OR494 is a synthetic protein construct. The site considered here is largely helical, with hydrophobic side chains flanked by charged ones, and takes in neighbouring strands and an acidic loop.

Target sequence: MEMDIRFRGDDLEALLKAAIEMIKQALKFGATITLSLDGNDLEIRITGVPEQVRKELAKEAERLAKEFGITVTRTIRGSWSLEHHHHHH

The binder is an antibody Fv, starting from: VH: QVQLVQSGAEVKKPGASVKVSCKASGYTSDYDLTHWVRQAPGQGLEWMGNIFPEFGLINYAEKFKNRVTMTRDTSISTAYMELSRLRSDDTAVYYCARHNLEIDEAYWGQGTLVTVSS VL: DIVMTQSPLSLPVTPGEPASISCRSSQNLLSSNGKNALEWYLQKPGQSPQLLIYKDGNLYSGVPDRFSGSGSGTDFTLKISRVEAEDVGVYYCFQTLLLPLTFGQGTKVEIK

Predicted complex (target, then binder):
């Protein structure tokens, strides 16, 4: 029971501020959170949350992306290379 | 009020390691970046890296990545920077700094002089 | 890496007069969120650096309003409207856009 949220942006602090708000929301449900950064992409890996909570967290990610001027990329499990780099969501 | 207190000055020989501590007192946050910055005598500030370790984020400047380890022990509100295989041009004052990203507040330690001499 | 270039490197000043420090970045610091990822620090003699100006010219808490930051993109300026004796020290610009984070070389401000 896991999800990946990826923020893309050209401002490291904006990415981190959005991630902090995601972390705060996910921790309310006892989730485990790991961050990783690759260039302009900040990945937030969230585990230990049920499907309804994952849906709410996905909505929150979109709201935060608008607030901080960054974008949410599609969450993909498995082969992410082409789909991840071709689309915004 | 947050205060950052660093460990005392150290004298080391080339090839040794040094571990500098940075203890936060007063209010602390789980959402701070901890930066390490050094300043050689008579020179400018040089960023070494930062950590956000509660969530696995650690970034080292390329210059240091093979010799530096940054850690944080949240149970005692203390960050650590360890630099190995010291050489004379590592002589500097080493600063810790914390940036609270929620409120955009920044705090600096008093600095730790590390002298590397043969 | 983003190179930060300050000018002048040494700035002798007369108290009561204005002072201006330039900082130029090798890359555009204006992010897509409309904010410039540029900070200004002062290191007074024998002290740790202290934050003066953060993103888009915002004064840090407790900093006198004689300090102001301006500029966008690649060219930034710190101004002191009336220099006081306590303003001596080394001023650094610092970019927070991309890793590795980088400082300018510093501008030493001193009473002439």
């Amino acid at each position: 029971m896991e999800m990946d949220i990826r923020f893309r942006g050209d401002d490291l602090e904006a990415l981190l501020k959005a991630a902090i708000e995601m972390i705060k929301q996910a921790l309310k449900f006892g989730a485990t959170i790991t961050l990783s950064l690759d260039g302009n992409d900040l990945e937030i890996r969230i585990t230990g949350v049920p499907e309804q909570v994952r849906k709410e967290l996905a909505k929150e990610a979109e709201r935060l992306a608008k607030e901080f001027g960054i974008t949410v990329t599609r969450t993909i499990r498995g082969s992410w290379s082409l789909e991840h780099h071709h689309h915004h969501h | 009020q947050v205060q950052l207190v660093q460990s005392g000055a150290e004298v080391k020989k080339p090839g040794a390691s040094v571990k500098v501590s940075c203890k936060a007192s007063g209010y602390t946050s789980d959402y701070d970046l901890t930066h390490w910055v050094r300043q050689a005598p008579g020179q400018g500030l040089e960023w070494m890296g930062n950590i956000f370790p509660e969530f696995g984020l650690i970034n080292y400047a390329e210059k240091f990545k093979n010799r530096v380890t940054m850690t944080r022990d949240t149970s005692i509100s203390t960050a650590y920077m360890e630099l190995s295989r010291l050489r004379s041009d590592d002589t500097a004052v080493y600063y810790c700094a914390r940036h609270n990203l929620e409120i955009d507040e920044a705090y600096w330690g008093q600095g730790t002089l590390v002298t590397v001499s043969s | 890496d983003i190179v930060m270039t300050q000018s002048p490197l040494s700035l002798p000043v007369t108290p009561g007069e204005p002072a201006s420090i330039s900082c130029r970045s090798s890359q555009n610091l204006l992010s897509s969120n409309g904010k410039n990822a540029l900070e200004w620090y002062l290191q007074k003699p024998g002290q740790s650096p202290q934050l003066l100006i953060y993103k888009d010219g915002n004064l840090y808490s407790g900093v006198p309003d004689r300090f102001s930051g301006s500029g966008s993109g690649t060219d930034f300026t710190l101004k002191i409207s009336r220099v006081e004796a306590e303003d001596v020290g080394v001023y650094y610009c610092f970019q927070t856009l991309l890793l590795p984070l980088t400082f300018g070389q510093g501008t030493k401000v001193e009473i002439k």

Numbering is sequential along each chain. Binder residues are labelled heavy or light; all others belong to the target. At the start, heavy-chain loops cover Leu16, Ile20 and Leu35 and form salt bridges with Lys17 and Lys24, while the light chain faces Asp10, Asp11 and Glu13. Each mutant is built on, and compared with, the best design so far, called the incumbent. Every structure and outcome is computed, and none has been checked by experiment.

## Mutant 1

With leucine in place of heavy Phe55 and aspartate in place of heavy Asn100, the design is predicted to bind more tightly than the starting incumbent. The phenylalanine lies against Ile23, Ile33 and Leu35, with a backbone hydrogen bond to the last; leucine gives up that bond and sits against Leu16 and Leu35. Elsewhere, heavy Leu57 reaches Leu12, light Ser31 gains a hydrogen bond to Asp10, and heavy Glu102 no longer crowds the like-charged Glu21. The interface may be settling better as a whole. Heavy position 100 makes no lasting contact but could act indirectly. Both edits are carried forward.

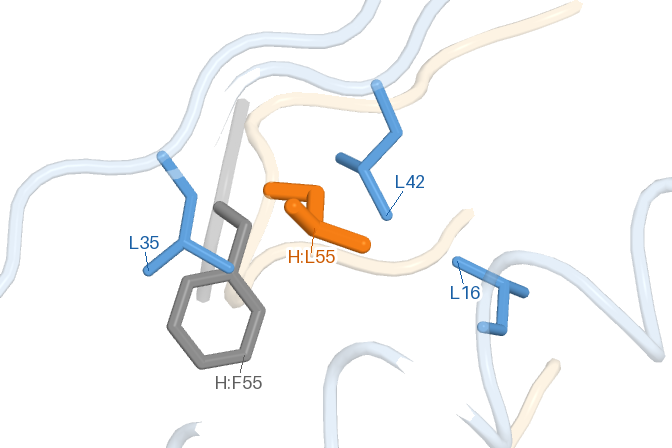
Leucine (orange) in place of heavy Phe55 (gray, overlaid on the new pose), with target Leu16, Leu35 and Leu42 in blue. Only one of the repeated predictions is pictured each time, with dashes for its possible hydrogen bonds; a bond that most other predictions lack is treated as absent in the text.

## Mutant 2

For asparagine in place of heavy Tyr31 and arginine in place of heavy His99, the computed effect on binding is negative. Arginine turns a hydrogen bond with Glu13 into a salt bridge, but light Lys55 loses its own bridge to that residue. Asparagine still touches Ile20, though a small amide probably covers it less well than an aromatic ring. Either edit could be responsible.

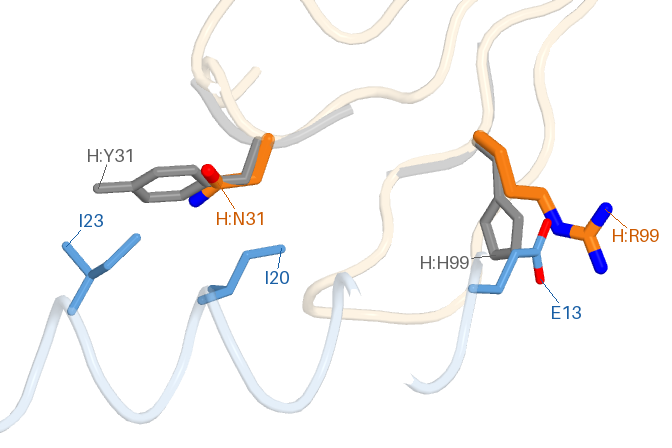
Asparagine in place of heavy Tyr31 and arginine in place of heavy His99, with target Glu13, Ile20 and Ile23.

## Mutant 3

With asparagine in place of heavy Leu57 and threonine in place of light Lys55, the interaction is predicted to be disfavoured. Of the leucine's partners, target Leu12 and Leu37, asparagine keeps only the second. Threonine, short and neutral, loses the lysine's salt bridges to Asp11 and Glu13. Both losses plausibly contribute.

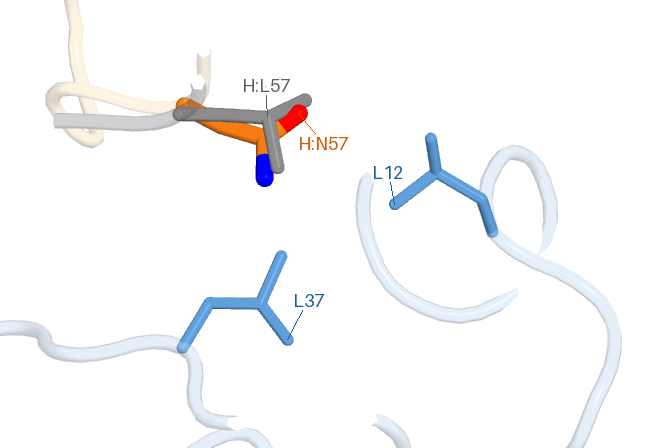
Asparagine in place of heavy Leu57, beside target Leu12 and Leu37.

## Mutant 4

Putting isoleucine in place of heavy Leu33 and valine in place of light Leu97 loosens the incumbent's modelled grip. The heavy residue still rests on Leu16 and the light one still only grazes Asp10, so the contacts do not explain the result. Both replacements branch close to the backbone, which may restrict their fit.

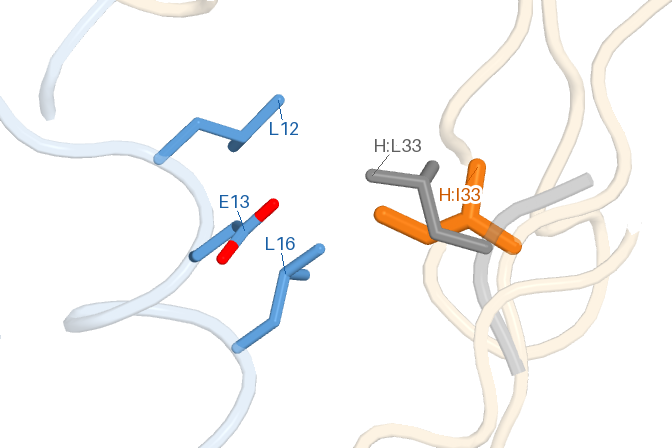
Isoleucine in place of heavy Leu33, with target Leu12, Glu13 and Leu16.

## Mutant 5

Glycine in place of both heavy Leu33 and light Asn33 is expected to weaken binding. The heavy position loses Leu16, and the light position loses its hydrogen bond to Asp11 and its contact with Gly69. The pose shifts, taking heavy Phe52 off Ile20 and heavy Leu55 off Leu16. The deleted side chains may help hold the antibody in register.

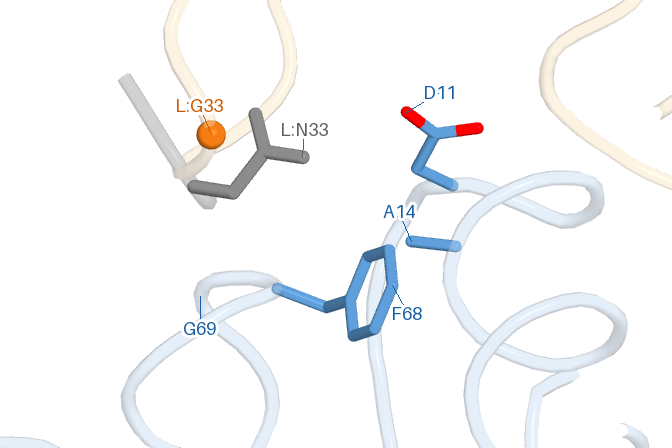
Glycine in place of light Asn33, with target Asp11, Ala14, Phe68 and Gly69.

## Mutant 6

With valine in place of heavy Leu101 and glycine in place of light Asn33, predicted recognition is far poorer than the incumbent's. The leucine lies along the helix, against Glu13, Leu16, Lys17 and Ile20. The mutant cannot be placed reliably, so its contacts are unknown. Mutant 5 carries the same glycine with less harm, which suggests that shortening this leucine is costly, at least in this combination.

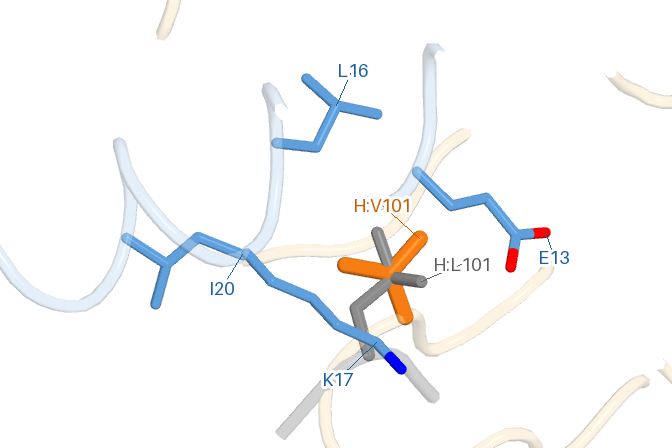
Valine in place of heavy Leu101, with target Glu13, Leu16, Lys17 and Ile20.

## Mutant 7

The mutant with arginine in place of heavy His99 and leucine in place of light Ala37 is predicted to bind more tightly than the incumbent. As in mutant 2, arginine takes over the Glu13 salt bridge from light Lys55. The new light-chain leucine reaches Asp11, where alanine has no stable contact. The contrast with mutant 2 suggests that the partner edit matters, and leaves the arginine's own contribution unresolved. Both edits join the incumbent.

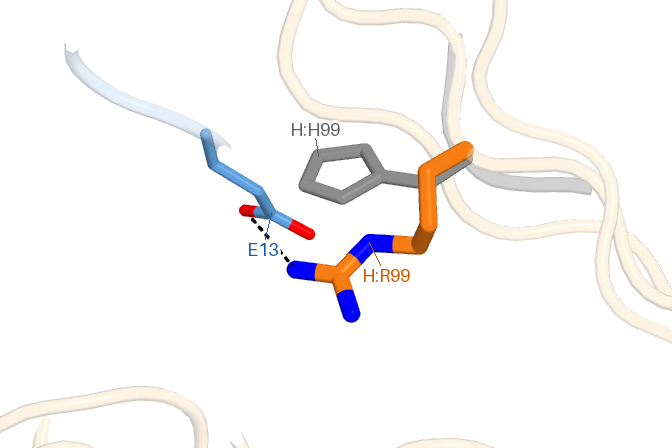
Arginine in place of heavy His99, beside target Glu13.

## Mutant 8

For leucine in place of heavy Phe52 and arginine in place of light Leu97, computed binding is about flat. The ring touches Leu16 and Ile20; leucine keeps only Leu16, although heavy Leu55 picks up Ile20. Arginine turns simple contact with Asp10 into a salt bridge. A gain in charge pairing may offset a loss of hydrophobic cover. The incumbent stays.

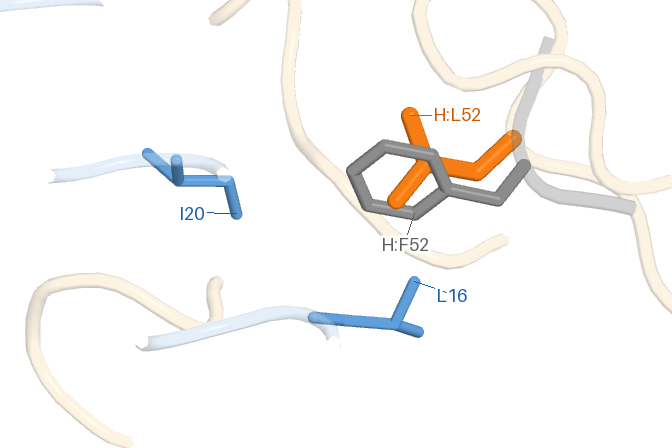
Leucine in place of heavy Phe52, with target Leu16 and Ile20.

## Mutant 9

With valine in place of heavy Leu33 and isoleucine in place of light Leu97, the modelled interaction is disfavoured. Their respective contacts with Leu16 and Asp10 become marginal, and heavy Leu57 leaves Leu12, though light Lys55 regains Glu13. As in mutant 4, a pair of beta-branched side chains seems to fit less well than the leucines.

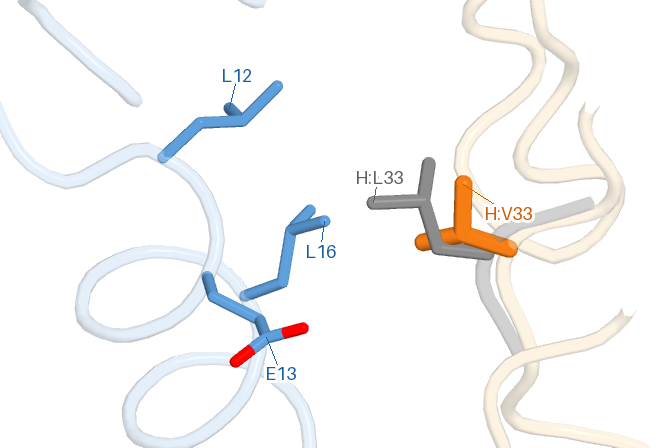
Valine in place of heavy Leu33, with target Leu12, Glu13 and Leu16.

## Mutant 10

Putting tyrosine in place of heavy Asn50 and tryptophan in place of light Ser31 greatly loosens the predicted grip. Both rings add contact, tyrosine with Leu12 and tryptophan with Asp10, Asp11 and Gly69. However, the hydrogen bonds from light Ser31 and light Ser32 to Asp10 disappear, and heavy Leu101 leaves Lys17. Bulk appears a poor substitute for hydrogen bonds to a carboxylate.

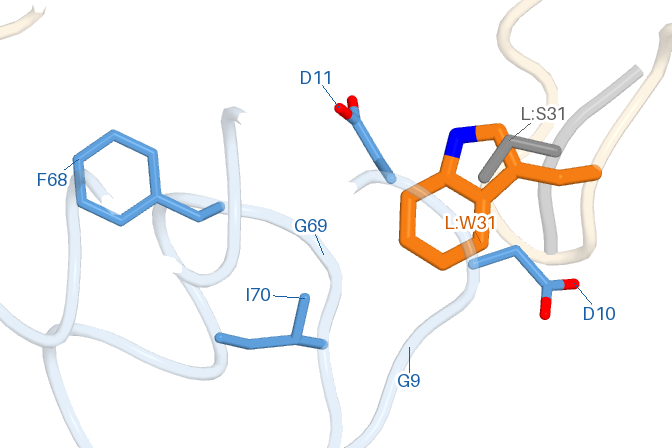
Tryptophan in place of light Ser31, with target residues including Asp10, Asp11 and Gly69.

## Mutant 11

Methionine in place of heavy Phe52, with arginine in place of light Ser31, is expected to weaken binding sharply. Arginine trades the serine's hydrogen bond for a salt bridge with Asp10. Methionine, however, loses Ile20 and only brushes Leu16, while heavy Leu55 leaves Leu16 and heavy Arg99 loses its bridge to Glu13. The new charge pair apparently cannot repay this wider disruption.

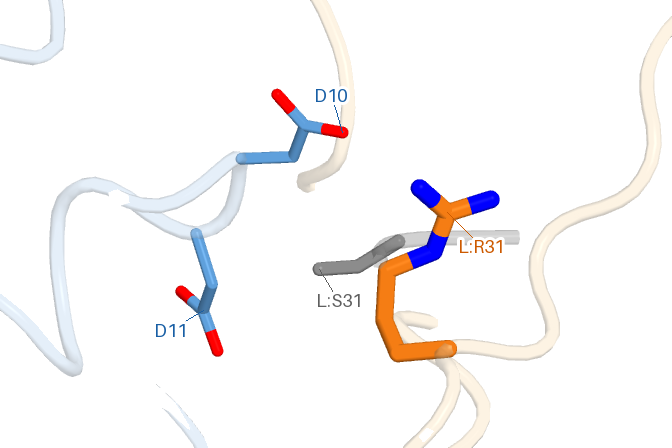
Arginine in place of light Ser31, beside target Asp10 and Asp11.

## Mutant 12

With leucine in place of heavy Phe52 and glycine in place of light Leu97, predicted recognition is poorer. The new leucine misses Ile20 and scarcely reaches Leu16, which heavy Leu33 also loses, and glycine hardly meets Asp10. Mutant 8 differs only at light position 97, so in this background arginine serves better than glycine, plausibly through its salt bridge.

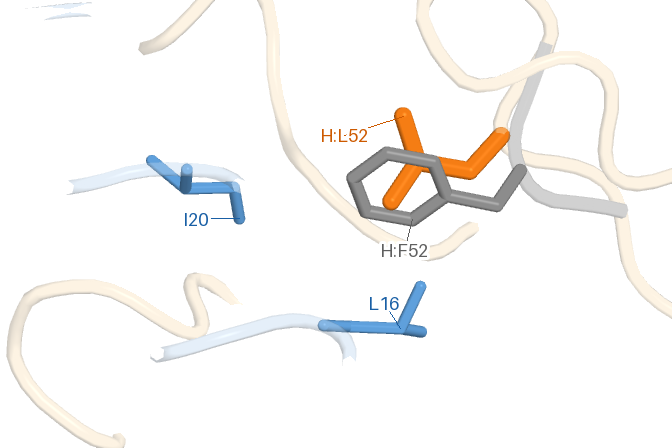
Leucine in place of heavy Phe52, beside target Leu16 and Ile20.

## Mutant 13

The mutant with tryptophan in place of heavy Leu33 and asparagine in place of light Ser31 is predicted to bind far less tightly. Tryptophan keeps Leu16, but heavy Leu55 loses it, heavy Leu57 loses Leu12, and heavy Arg99 no longer bridges to Glu13. Asparagine hydrogen-bonds to Asp11 instead of Asp10. Either larger side chain could be pushing the interface out of place.

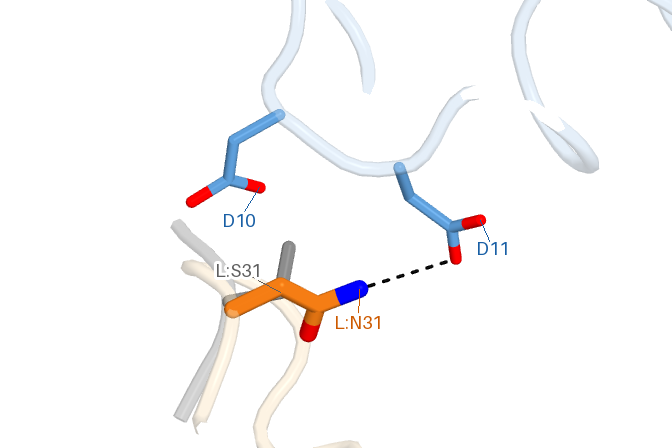
Asparagine in place of light Ser31, with target Asp10 and Asp11.

## Mutant 14

For glutamine in place of heavy Asp104 and phenylalanine in place of light Ser32, the computed effect on binding is strongly negative. Glutamine reduces the salt bridge with Lys17 to a hydrogen bond. Phenylalanine keeps the backbone hydrogen bond to Asp10 but cannot supply the one from the serine hydroxyl. Weakening polar anchors on both chains probably accounts for the drop.

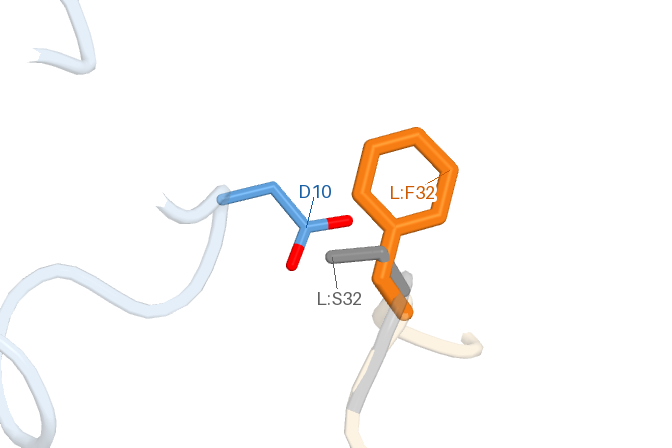
Phenylalanine in place of light Ser32, beside target Asp10.

## Mutant 15

With isoleucine in place of heavy Leu101 and histidine in place of light Asn33, the interaction is expected to be disfavoured. Isoleucine retains the leucine's partners and adds a backbone hydrogen bond to Lys17. Histidine bonds to the Gly69 backbone instead of Asp11, and light Ser31 loses its bond to Asp10. The cost may lie at the acidic loop, though the edits are not separated.

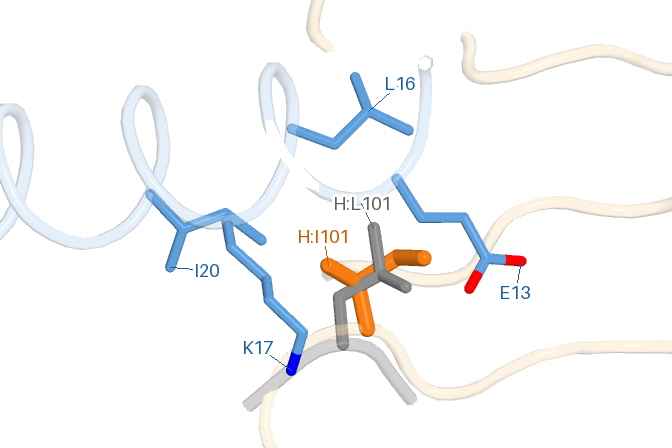
Isoleucine in place of heavy Leu101, with target Glu13, Leu16, Lys17 and Ile20.

## Mutant 16

Putting tryptophan in place of heavy Phe52 and glutamine in place of heavy Asp104 loosens the modelled grip. The larger ring still covers Leu16 and Ile20, but heavy Leu55 slips off Leu16. Glutamine again offers Lys17 only a hydrogen bond. Together with mutant 14, this suggests that the negative charge is useful.

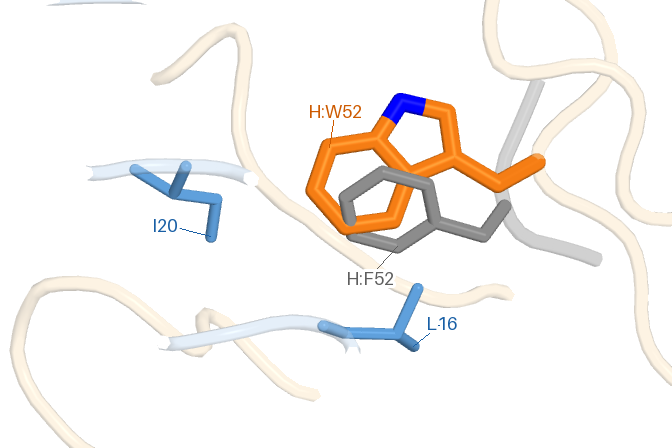
Tryptophan in place of heavy Phe52, with target Leu16 and Ile20.

## Mutant 17

Asparagine in place of heavy Leu57, with glutamine in place of light Lys55, is expected to leave binding about as it is. Asparagine loses Leu12 and only skims target Leu37, which heavy Leu55 now touches. Glutamine replaces the salt bridge to Asp11 with a hydrogen bond. Mutant 3 may fare worse because its threonine lacks that bond and it has no heavy Arg99 to pair with Glu13. The incumbent stays.

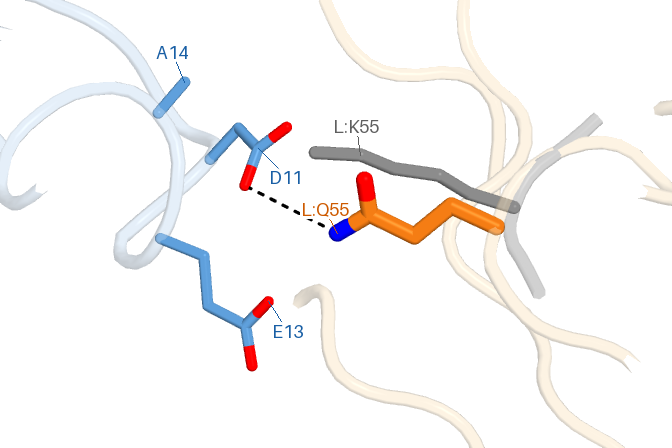
Glutamine in place of light Lys55, with target Asp11, Glu13 and Ala14.

## Mutant 18

With asparagine in place of heavy Leu101 and phenylalanine in place of light Ser31, predicted recognition is far poorer. No dependable pose emerges, so only the old contacts can guide an explanation. A polar amide replaces the leucine lying on Leu16 and Ile20, and a nonpolar ring replaces a hydroxyl bonded to Asp10. Each is a likely chemical mismatch.

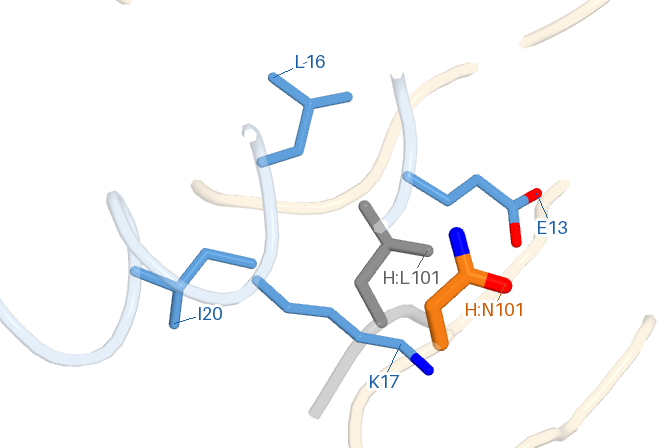
Asparagine in place of heavy Leu101, overlaid on the incumbent's pose, with target Glu13, Leu16, Lys17 and Ile20.

## What the target wants

The best design overall is mutant 7, carrying heavy Leu55, heavy Arg99, heavy Asp100 and light Leu37. It is predicted to bind better than the start, with moderate confidence in its modelled interface.

Final design: VH: QVQLVQSGAEVKKPGASVKVSCKASGYTSDYDLTHWVRQAPGQGLEWMGNIFPELGLINYAEKFKNRVTMTRDTSISTAYMELSRLRSDDTAVYYCARRDLEIDEAYWGQGTLVTVSS VL: DIVMTQSPLSLPVTPGEPASISCRSSQNLLSSNGKNLLEWYLQKPGQSPQLLIYKDGNLYSGVPDRFSGSGSGTDFTLKISRVEAEDVGVYYCFQTLLLPLTFGQGTKVEIK

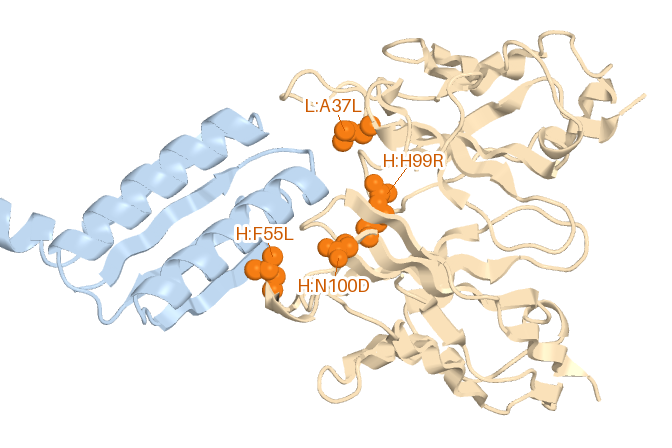
The final complex, with the target pale blue, the binder pale orange and side chains that differ from the start as orange spheres.

Because the edits come in pairs, preferences at single positions are inferences. Over Leu12, Leu16, Ile20 and Leu35, the predictions favour hydrophobic side chains of a particular shape: leucine at heavy positions 33, 55 and 101, and aromatic rings at heavy Tyr31 and heavy Phe52. Around that patch they favour opposite charges, with heavy Arg99 facing Glu13 and heavy Asp104 facing Lys17. Heavy Glu102 pairs with Lys24, though it is never varied.

At Asp10 and Asp11, they favour the small hydrogen-bonding side chains of light Ser31, light Ser32 and light Asn33, with light Leu37 alongside. Heavy positions 52 and 57 and light positions 55 and 97 tolerate some change, in pairs that keep a polar bond to this acidic loop.

The predictions argue against shrinking or reshaping heavy Leu33 and heavy Leu101, and against neutralising heavy Asp104. Above all, they argue against enlarging light Ser31 or light Ser32: every mutant that does so is predicted to bind far worse, even when it gains new contacts.